Side-chain changes in a minibinder against an HxlR family regulator

The starting design was a 63-residue minibinder, modelled with two helices lying against an HxlR family transcriptional regulator from Bacteroidota. All structures and binding outcomes here were computed, and none has been measured.

Target sequence: MEIEELSTEQKIKHVQDTLFVMSGKWELPVLIAINAGNIRFKDLQRSVPNITTKVLSKELKDLEINKLVVRTIYNTSPVSIEYRVSPYCKSLKPLVDEMIKWGYNHRIEISK

Starting binder sequence: MSKKRKKLIDKGLKYADILQDSPEYEKYEYLAVIGAEIAVDDKKSDEELEEIVKILKKAVKEQ

Folding the sequences together gives this model.
Amino acid sequence: MEIEELSTEQKIKHVQDTLFVMSGKWELPVLIAINAGNIRFKDLQRSVPNITTKVLSKELKDLEINKLVVRTIYNTSPVSIEYRVSPYCKSLKPLVDEMIKWGYNHRIEISK
Amino acid sequence: MSKKRKKLIDKGLKYADILQDSPEYEKYEYLAVIGAEIAVDDKKSDEELEEIVKILKKAVKEQ
Repeated sequence: MEIEELSTEQKIKHVQDTLFVMSGKWELPVLIAINAGNIRFKDLQRSVPNITTKVLSKELKDLEINKLVVRTIYNTSPVSIEYRVSPYCKSLKPLVDEMIKWGYNHRIEISK
Repeated sequence: MSKKRKKLIDKGLKYADILQDSPEYEKYEYLAVIGAEIAVDDKKSDEELEEIVKILKKAVKEQ
């Protein structure tokens, strides 16, 4: 896909689709925590400051619906549940890296 | 949502939070997660929620 070939309306729609998934308070923090190795519910809750049990459940369900997180139930003793980033979620890494870089430089710019 | 259903969800979340902090969390993790999910699962009947809440309550008493 060549971005320069898109109409203004198409560009707006695609950015809005991205923001719908990623602009909330919790989506990126939860994804970052999972990618850092916090794959159990309790570990996630502890690694994301101020997130409640109810909110974490909602965010994990939404991330699963958007195909960014895979929830796996293991028939271990006792039964365990893991949350992992999906192969599809890896496509977000370049975007998130650029967001981090831009945010870092933006903070410097507005502090001048 | 009915007052009965809201009370079931609130009670279930309370039990899930207790299990989340259990000294035996590894034993109760599945129940704690399922309990936390009742607040966001609109597809379960009141009868199904009531059964889940009973299971959570039993686990809280045993932990």

On the binder's first helix, L13 rested against target K54, D17 hydrogen-bonded to T53, and Q20 met F41, K42 and Q45. On its second helix, Y25 lay against target K42, while Y30 and V33 covered a nonpolar patch made of F41, I73, V79 and I81. Binder E29 and E37 formed salt bridges with target R40 and R71, and A36, A39 and V40 lined the target helix running through K54 to K61. Substitution positions below always refer to the binder.

1. Q to L at position 20 and V to I at position 33 were predicted to strengthen binding greatly. L20 gave up a hydrogen bond to target Q45 but kept the contact with F41 and the backbone hydrogen bond to K42. I33, like valine, lay against target F41 and I81. More hydrocarbon around the F41 ring plausibly helped, though neither substitution was tested alone. Both were carried forward.

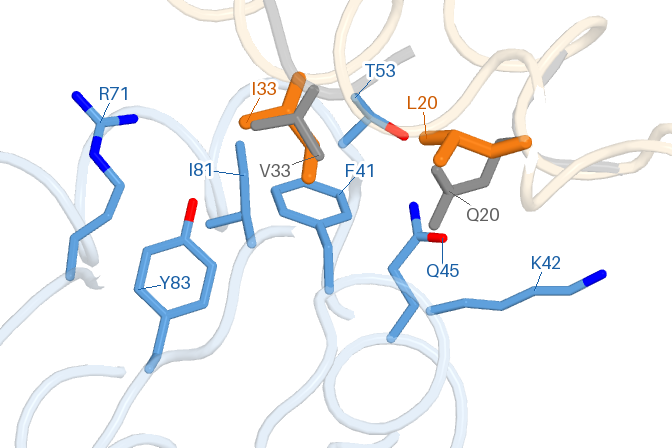
Q to L at position 20 and V to I at position 33 near target F41, K42 and I81, with old side chains gray, new ones orange and target residues blue. Each close-up shows one of several predicted models, with close polar atoms joined by dashes; only those that persist from model to model count as bonds in the text.

2. With L to A at position 20 and D to N at position 21, predicted affinity fell sharply. Alanine kept the backbone bond to target K42 but no longer reached F41, and binder D17 lost its bond to T53. Position 21 only grazed K42 either way, so the uncovered ring seemed the likelier cause.

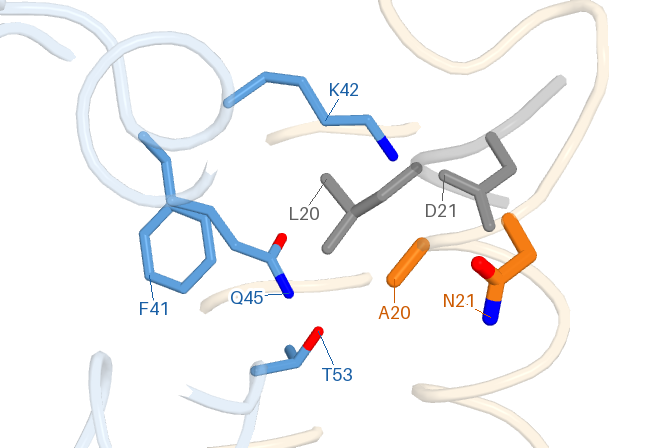
L to A at position 20 and D to N at position 21, with target F41, K42 and Q45.

3. The variant with D to A at position 17 and E to H at position 29 was expected to be a much weaker binder. It could not be placed reliably on the target, leaving its contacts unknown. The substitutions removed the carboxylates that had engaged target T53 and R40, and either loss could have mattered.

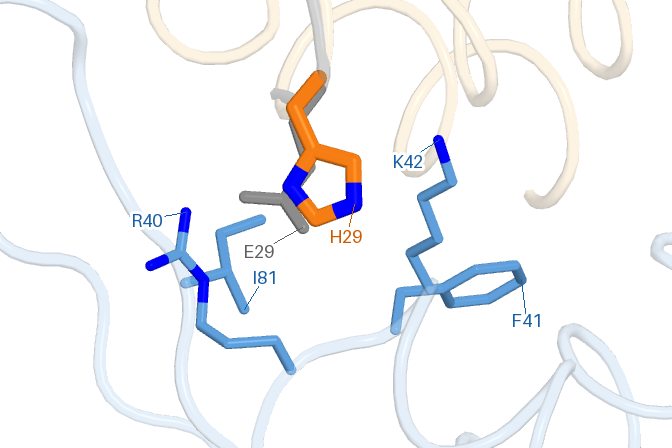
E to H at position 29, laid onto the earlier design's pose beside target R40 and F41.

4. For D to V at position 21 and E to A at position 37, the predicted effect was strongly negative. In the running best, E37 formed salt bridges with target K61 and R71, whereas alanine merely brushed S57. V21 had no consistent partner. Removing acids from a binder facing so many basic residues was probably costly.

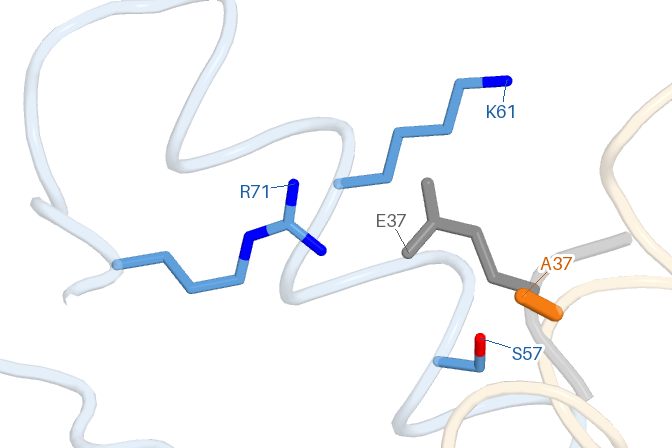
E to A at position 37, with target S57, K61 and R71.

5. L to R at position 13, together with E to K at position 37, was predicted to weaken binding severely. No dependable pose emerged. Binder L13 had rested on target K54 and E37 had paired with K61 and R71, so both new positive charges may have met repulsion.

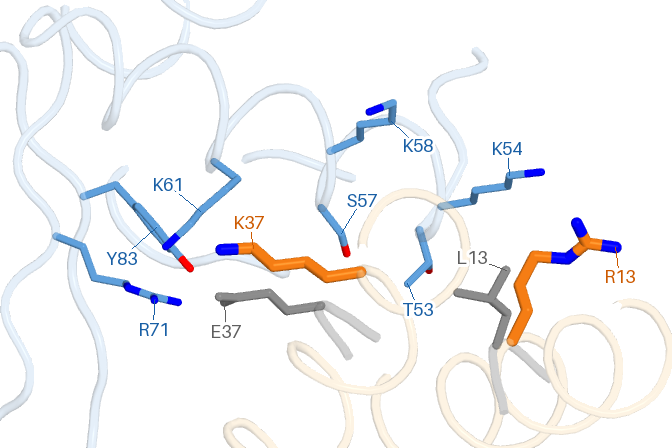
L to R at position 13 and E to K at position 37, overlaid on the earlier design's pose near target K54, K61 and R71.

6. Combining D to Q at position 21 with K to E at position 27 gave a variant inferior by the score. Old and new side chains alike only skimmed target K42 and P78, respectively. The contacts offered no clear explanation, although losing an acid near K42 might have contributed.

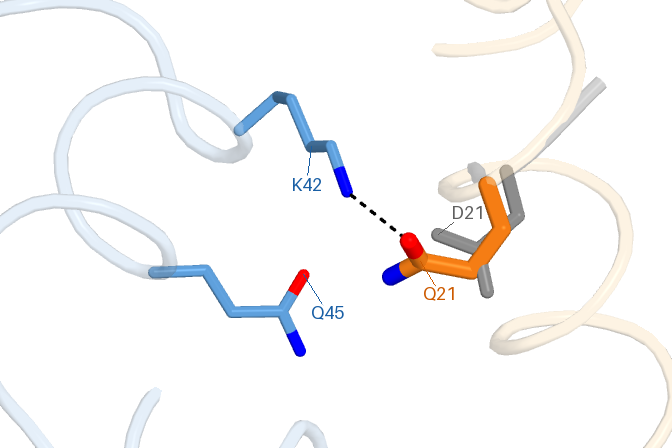
D to Q at position 21, with target K42 and Q45.

7. Predicted affinity fell with K to A at position 27 and A to F at position 36. Position 27 stayed at the fringe near target P78. Where A36 had hardly met the target, phenylalanine pressed against F41 and T53, while binder V40 lost contact with K54. The ring may have disturbed how the helix settled.

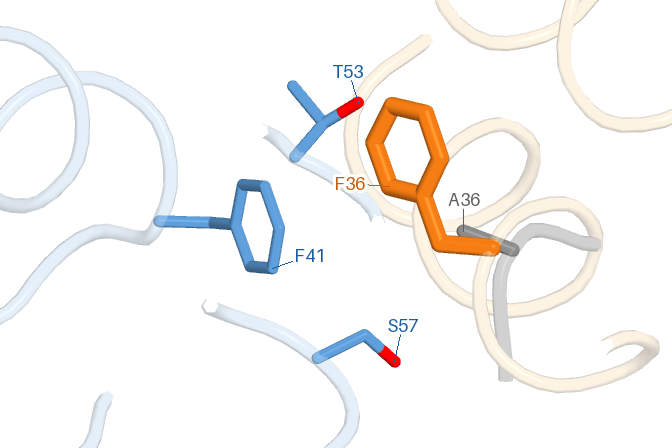
A to F at position 36, with target F41, T53 and S57.

8. L to I at position 20 and A to S at position 36 had a negative predicted effect. I20 kept leucine's contacts and added target T53, while S36 made only glancing contact. Binder L13 and V40 came away from target K54, and Y30 from I73. Isoleucine's branch near the backbone, or serine's poorer helix propensity, may have altered the fit.

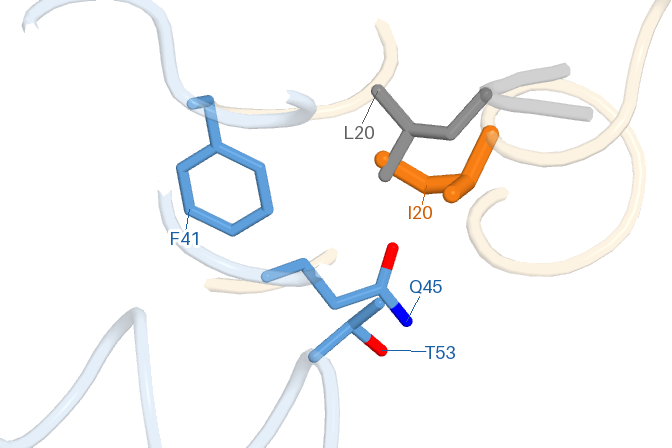
L to I at position 20, with target F41, Q45 and T53.

9. Y to H at position 30 and V to I at position 40 were predicted to strengthen binding. H30 let go of target I73 but stayed on V79 and I81. Whereas V40 had rested on target K54, I40 lay along S57, K58 and K61, plausibly using the hydrocarbon stems of the lysines. Binder E29 also gained a hydrogen bond to the backbone of target F41. The pair joined the running best, in which binder D21 now formed a salt bridge with target K42.

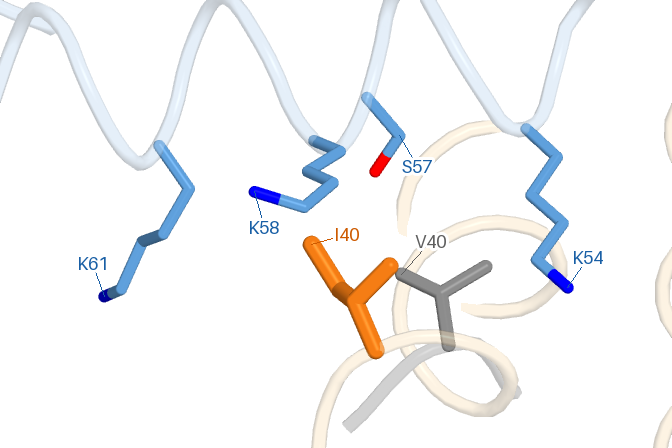
V to I at position 40, with target K54, S57, K58 and K61.

10. Predicted affinity dropped steeply with D to N at position 21 and I to K at position 33. The modelled placement was too uncertain to assign contacts. Asparagine could not supply the charge that had paired with target K42, and lysine would presumably have been a poor partner for nonpolar F41 and I81.

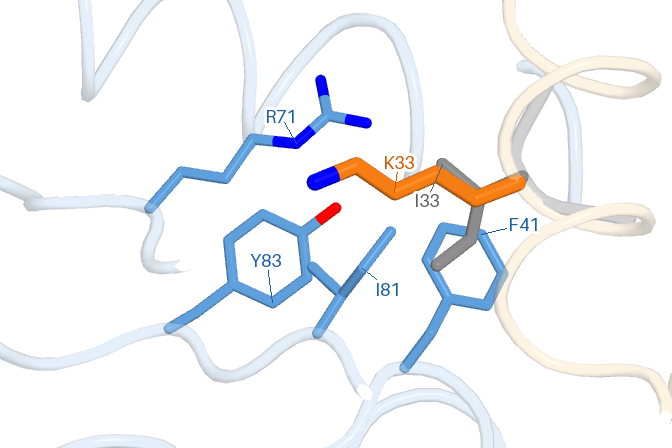
I to K at position 33, superimposed on the earlier design's pose near target F41 and I81.

11. A to G at position 16 and E to N at position 29 produced a variant expected to be a weaker binder. E29 had formed a salt bridge with target R40 and hydrogen bonds to the backbone of F41 and K42. The shorter, neutral N29 bonded to the V79 backbone instead. Glycine lost alanine's faint contact with target T53 and may also have loosened the helix.

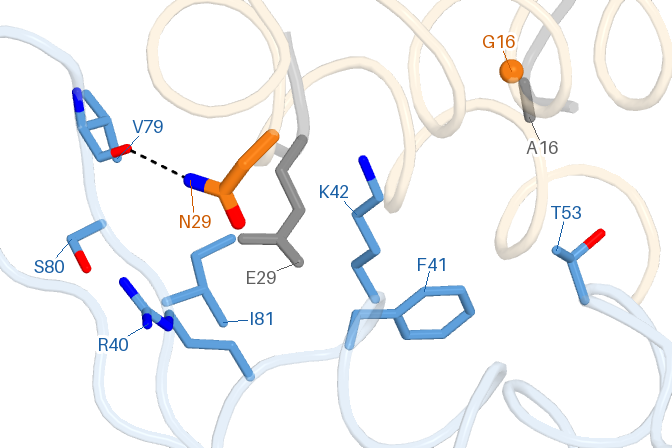
A to G at position 16 and E to N at position 29, with target R40, F41, K42, T53 and V79.

12. A to T at position 16 with A to V at position 36 was far inferior by the score. T16 made no lasting contact. V36 pressed on target F41, T53 and S57, more than alanine had, but binder L13 left K54 and L20 no longer rested on K42. As with phenylalanine, extra bulk at position 36 may have displaced its neighbours, and both new residues favor helices less than alanine does.

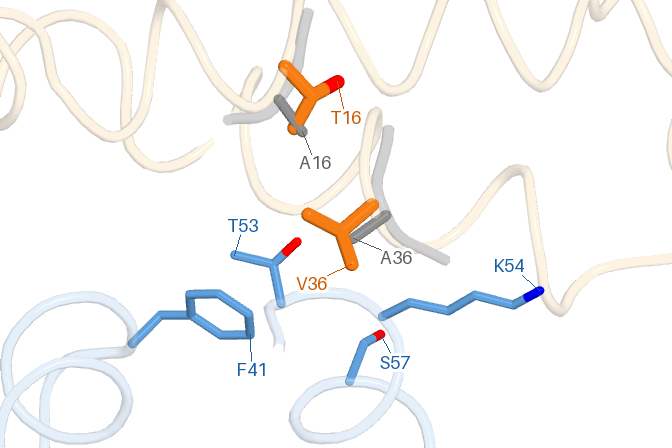
A to T at position 16 and A to V at position 36, with target F41, T53 and S57.

13. The predicted effect of H to W at position 30 and E to Q at position 37 was negative. Despite its size, tryptophan kept only target V79 and lost I81. Glutamine traded the salt bridge with target R71 for a hydrogen bond to S57. Since glutamine resembles glutamate in shape, that trade suggested a role for the charge itself.

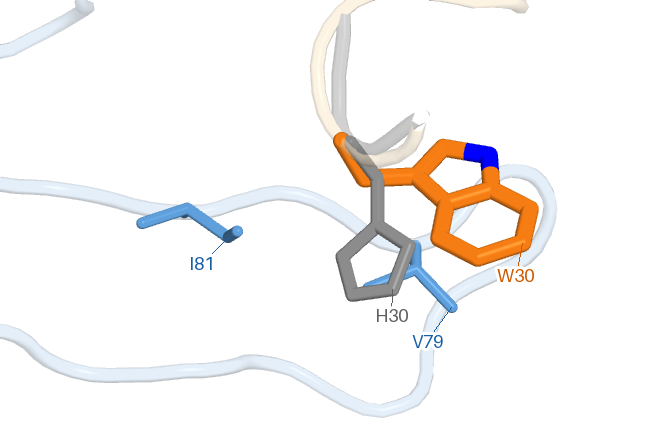
H to W at position 30, with target V79 and I81.

14. With E to T at position 26 and I to L at position 33, the binder was expected to be weaker. Position 26 remained marginal near target R40 and P78, and L33 met F41 and I81 as isoleucine had. However, binder E29 lost its packing against F41 and its bond to the K42 backbone, perhaps through a subtle change in fit.

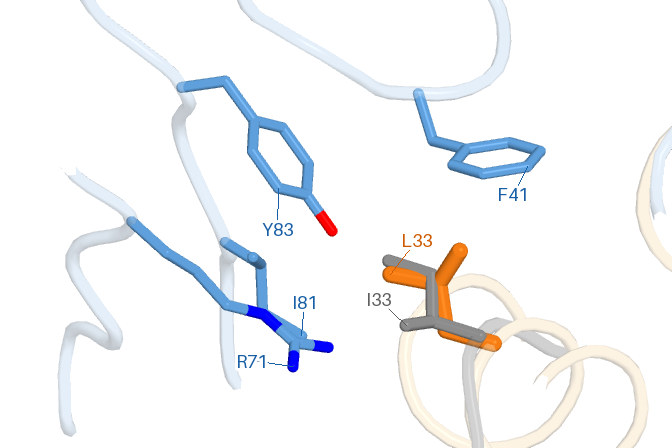
I to L at position 33, with target F41, I81 and Y83.

15. L to F at position 20 and I to E at position 40 were predicted to weaken binding greatly. F20 rested on target F41 and T53 rather than F41 and K42. Binder D21 lost its salt bridge, and E29 its bond to the F41 backbone. E40 kept only target K58, leaving S57 and K61 and forming no salt bridge despite the nearby lysines.

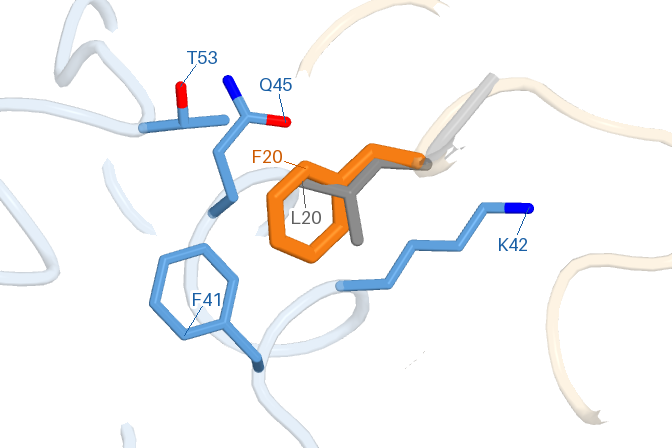
L to F at position 20, with target F41, K42 and T53.

16. Pairing L to F at position 20 with K to E at position 27 made predicted affinity fall sharply. Position 27 remained peripheral near target P78. F20 again moved toward target T53, with the same losses at binder D21 and E29, this time with I40 in place. The repetition pointed toward the phenylalanine.

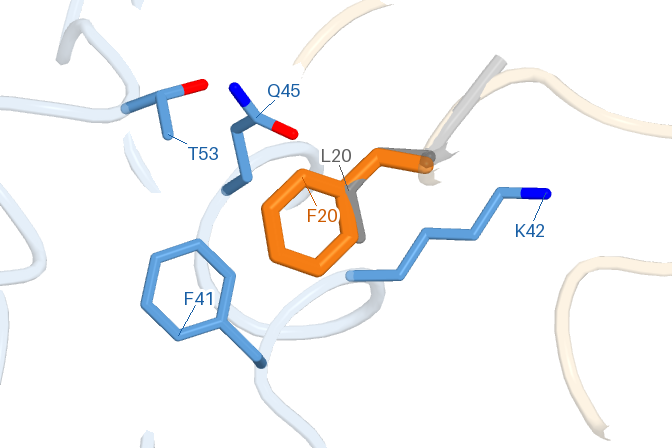
L to F at position 20, near target F41, Q45 and T53.

17. Y to V at position 25 and E to F at position 37 had a strongly negative predicted effect. V25 still touched target K42, while F37 exchanged the R71 salt bridge for packing on F41 and S57. Binder L20 shifted its backbone bond from target K42 to R46, and E26 gained salt bridges as D21 lost its own. The interface seemed to have rearranged without making up for its losses.

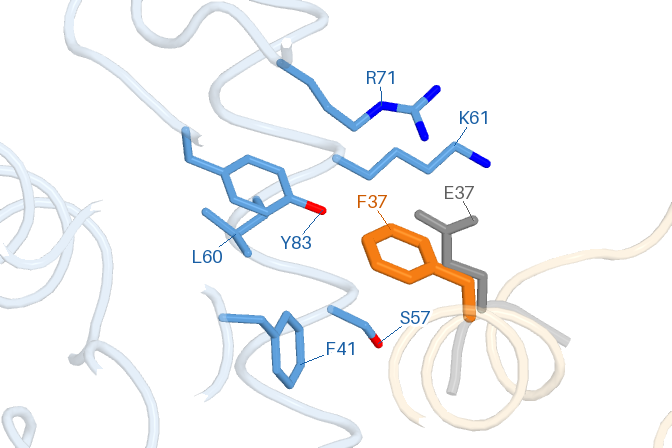
E to F at position 37, with target F41, S57 and R71.

18. The variant carrying L to F at position 20 and E to H at position 26 was expected to be a far weaker binder. H26 only brushed target P78 and V79. F20 once more reached target T53, and binder E29 lost its packing on R40 and F41. Similar results with different partner substitutions suggested that the ring was too bulky here.

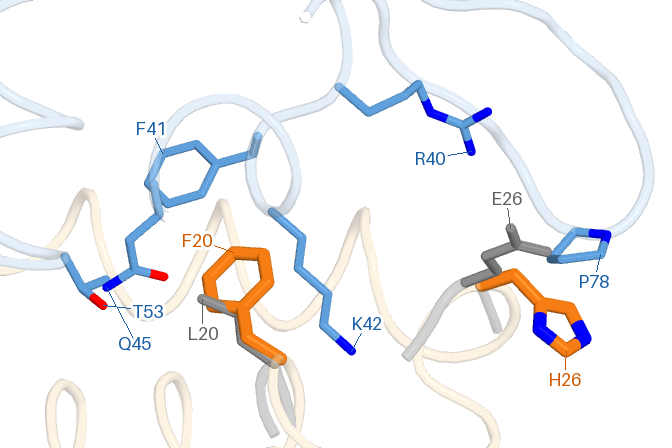
L to F at position 20 and E to H at position 26, with target R40, F41, T53 and P78.

19. D to Q at position 17 and K to R at position 27 were predicted to weaken binding. Q17 kept the hydrogen bond to target T53 and added one to Q45, while R27 stayed on the margin by P78. The contacts did not account for the decline, though the lost negative charge might have.

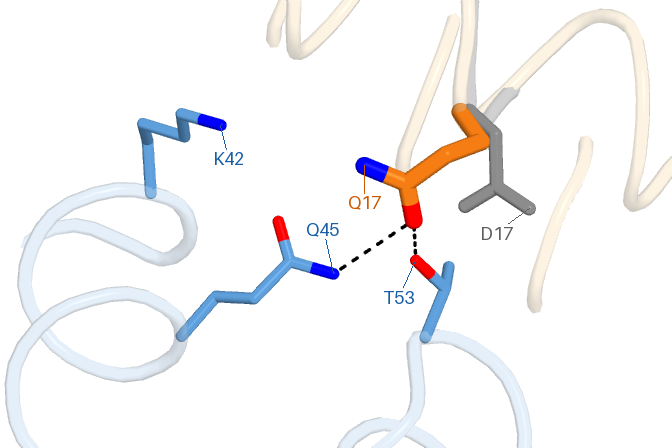
D to Q at position 17, with target K42, Q45 and T53.

The best design overall was variant 9, which carried L20, H30, I33 and I40. It had a confidently modelled interface and was expected to be a much stronger binder than the start.

Final binder sequence: MSKKRKKLIDKGLKYADILLDSPEYEKYEHLAIIGAEIAIDDKKSDEELEEIVKILKKAVKEQ

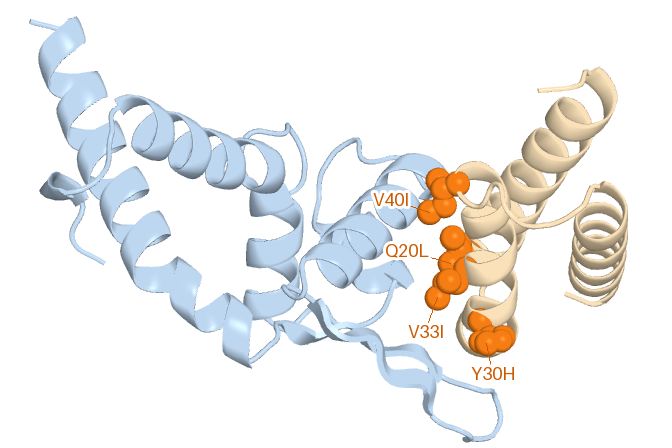
The whole final complex, with the target pale blue, the binder pale orange and side chains that differ from the start as orange spheres.

The predictions favored a binder that covered target F41 and I81 with medium-sized aliphatic side chains, namely leucine at position 20 and isoleucine at 33. They also favored isoleucine at 40 along the target lysines, paired with histidine at 30 over V79 and I81. Around this core, they favored acids: binder E29 at target R40 and the adjoining backbone, E37 at R71, D21 at K42 and D17 at T53. Alanine remained the preferred residue at 16 and 36. Since every variant changed two positions, these individual preferences remained inferences. The changes to avoid, by prediction, were removing or reversing those negative charges, placing positive charge at 13 or 33 or an acid at 40, shrinking position 20, and adding bulk at 20 or 36, even where it created new contacts.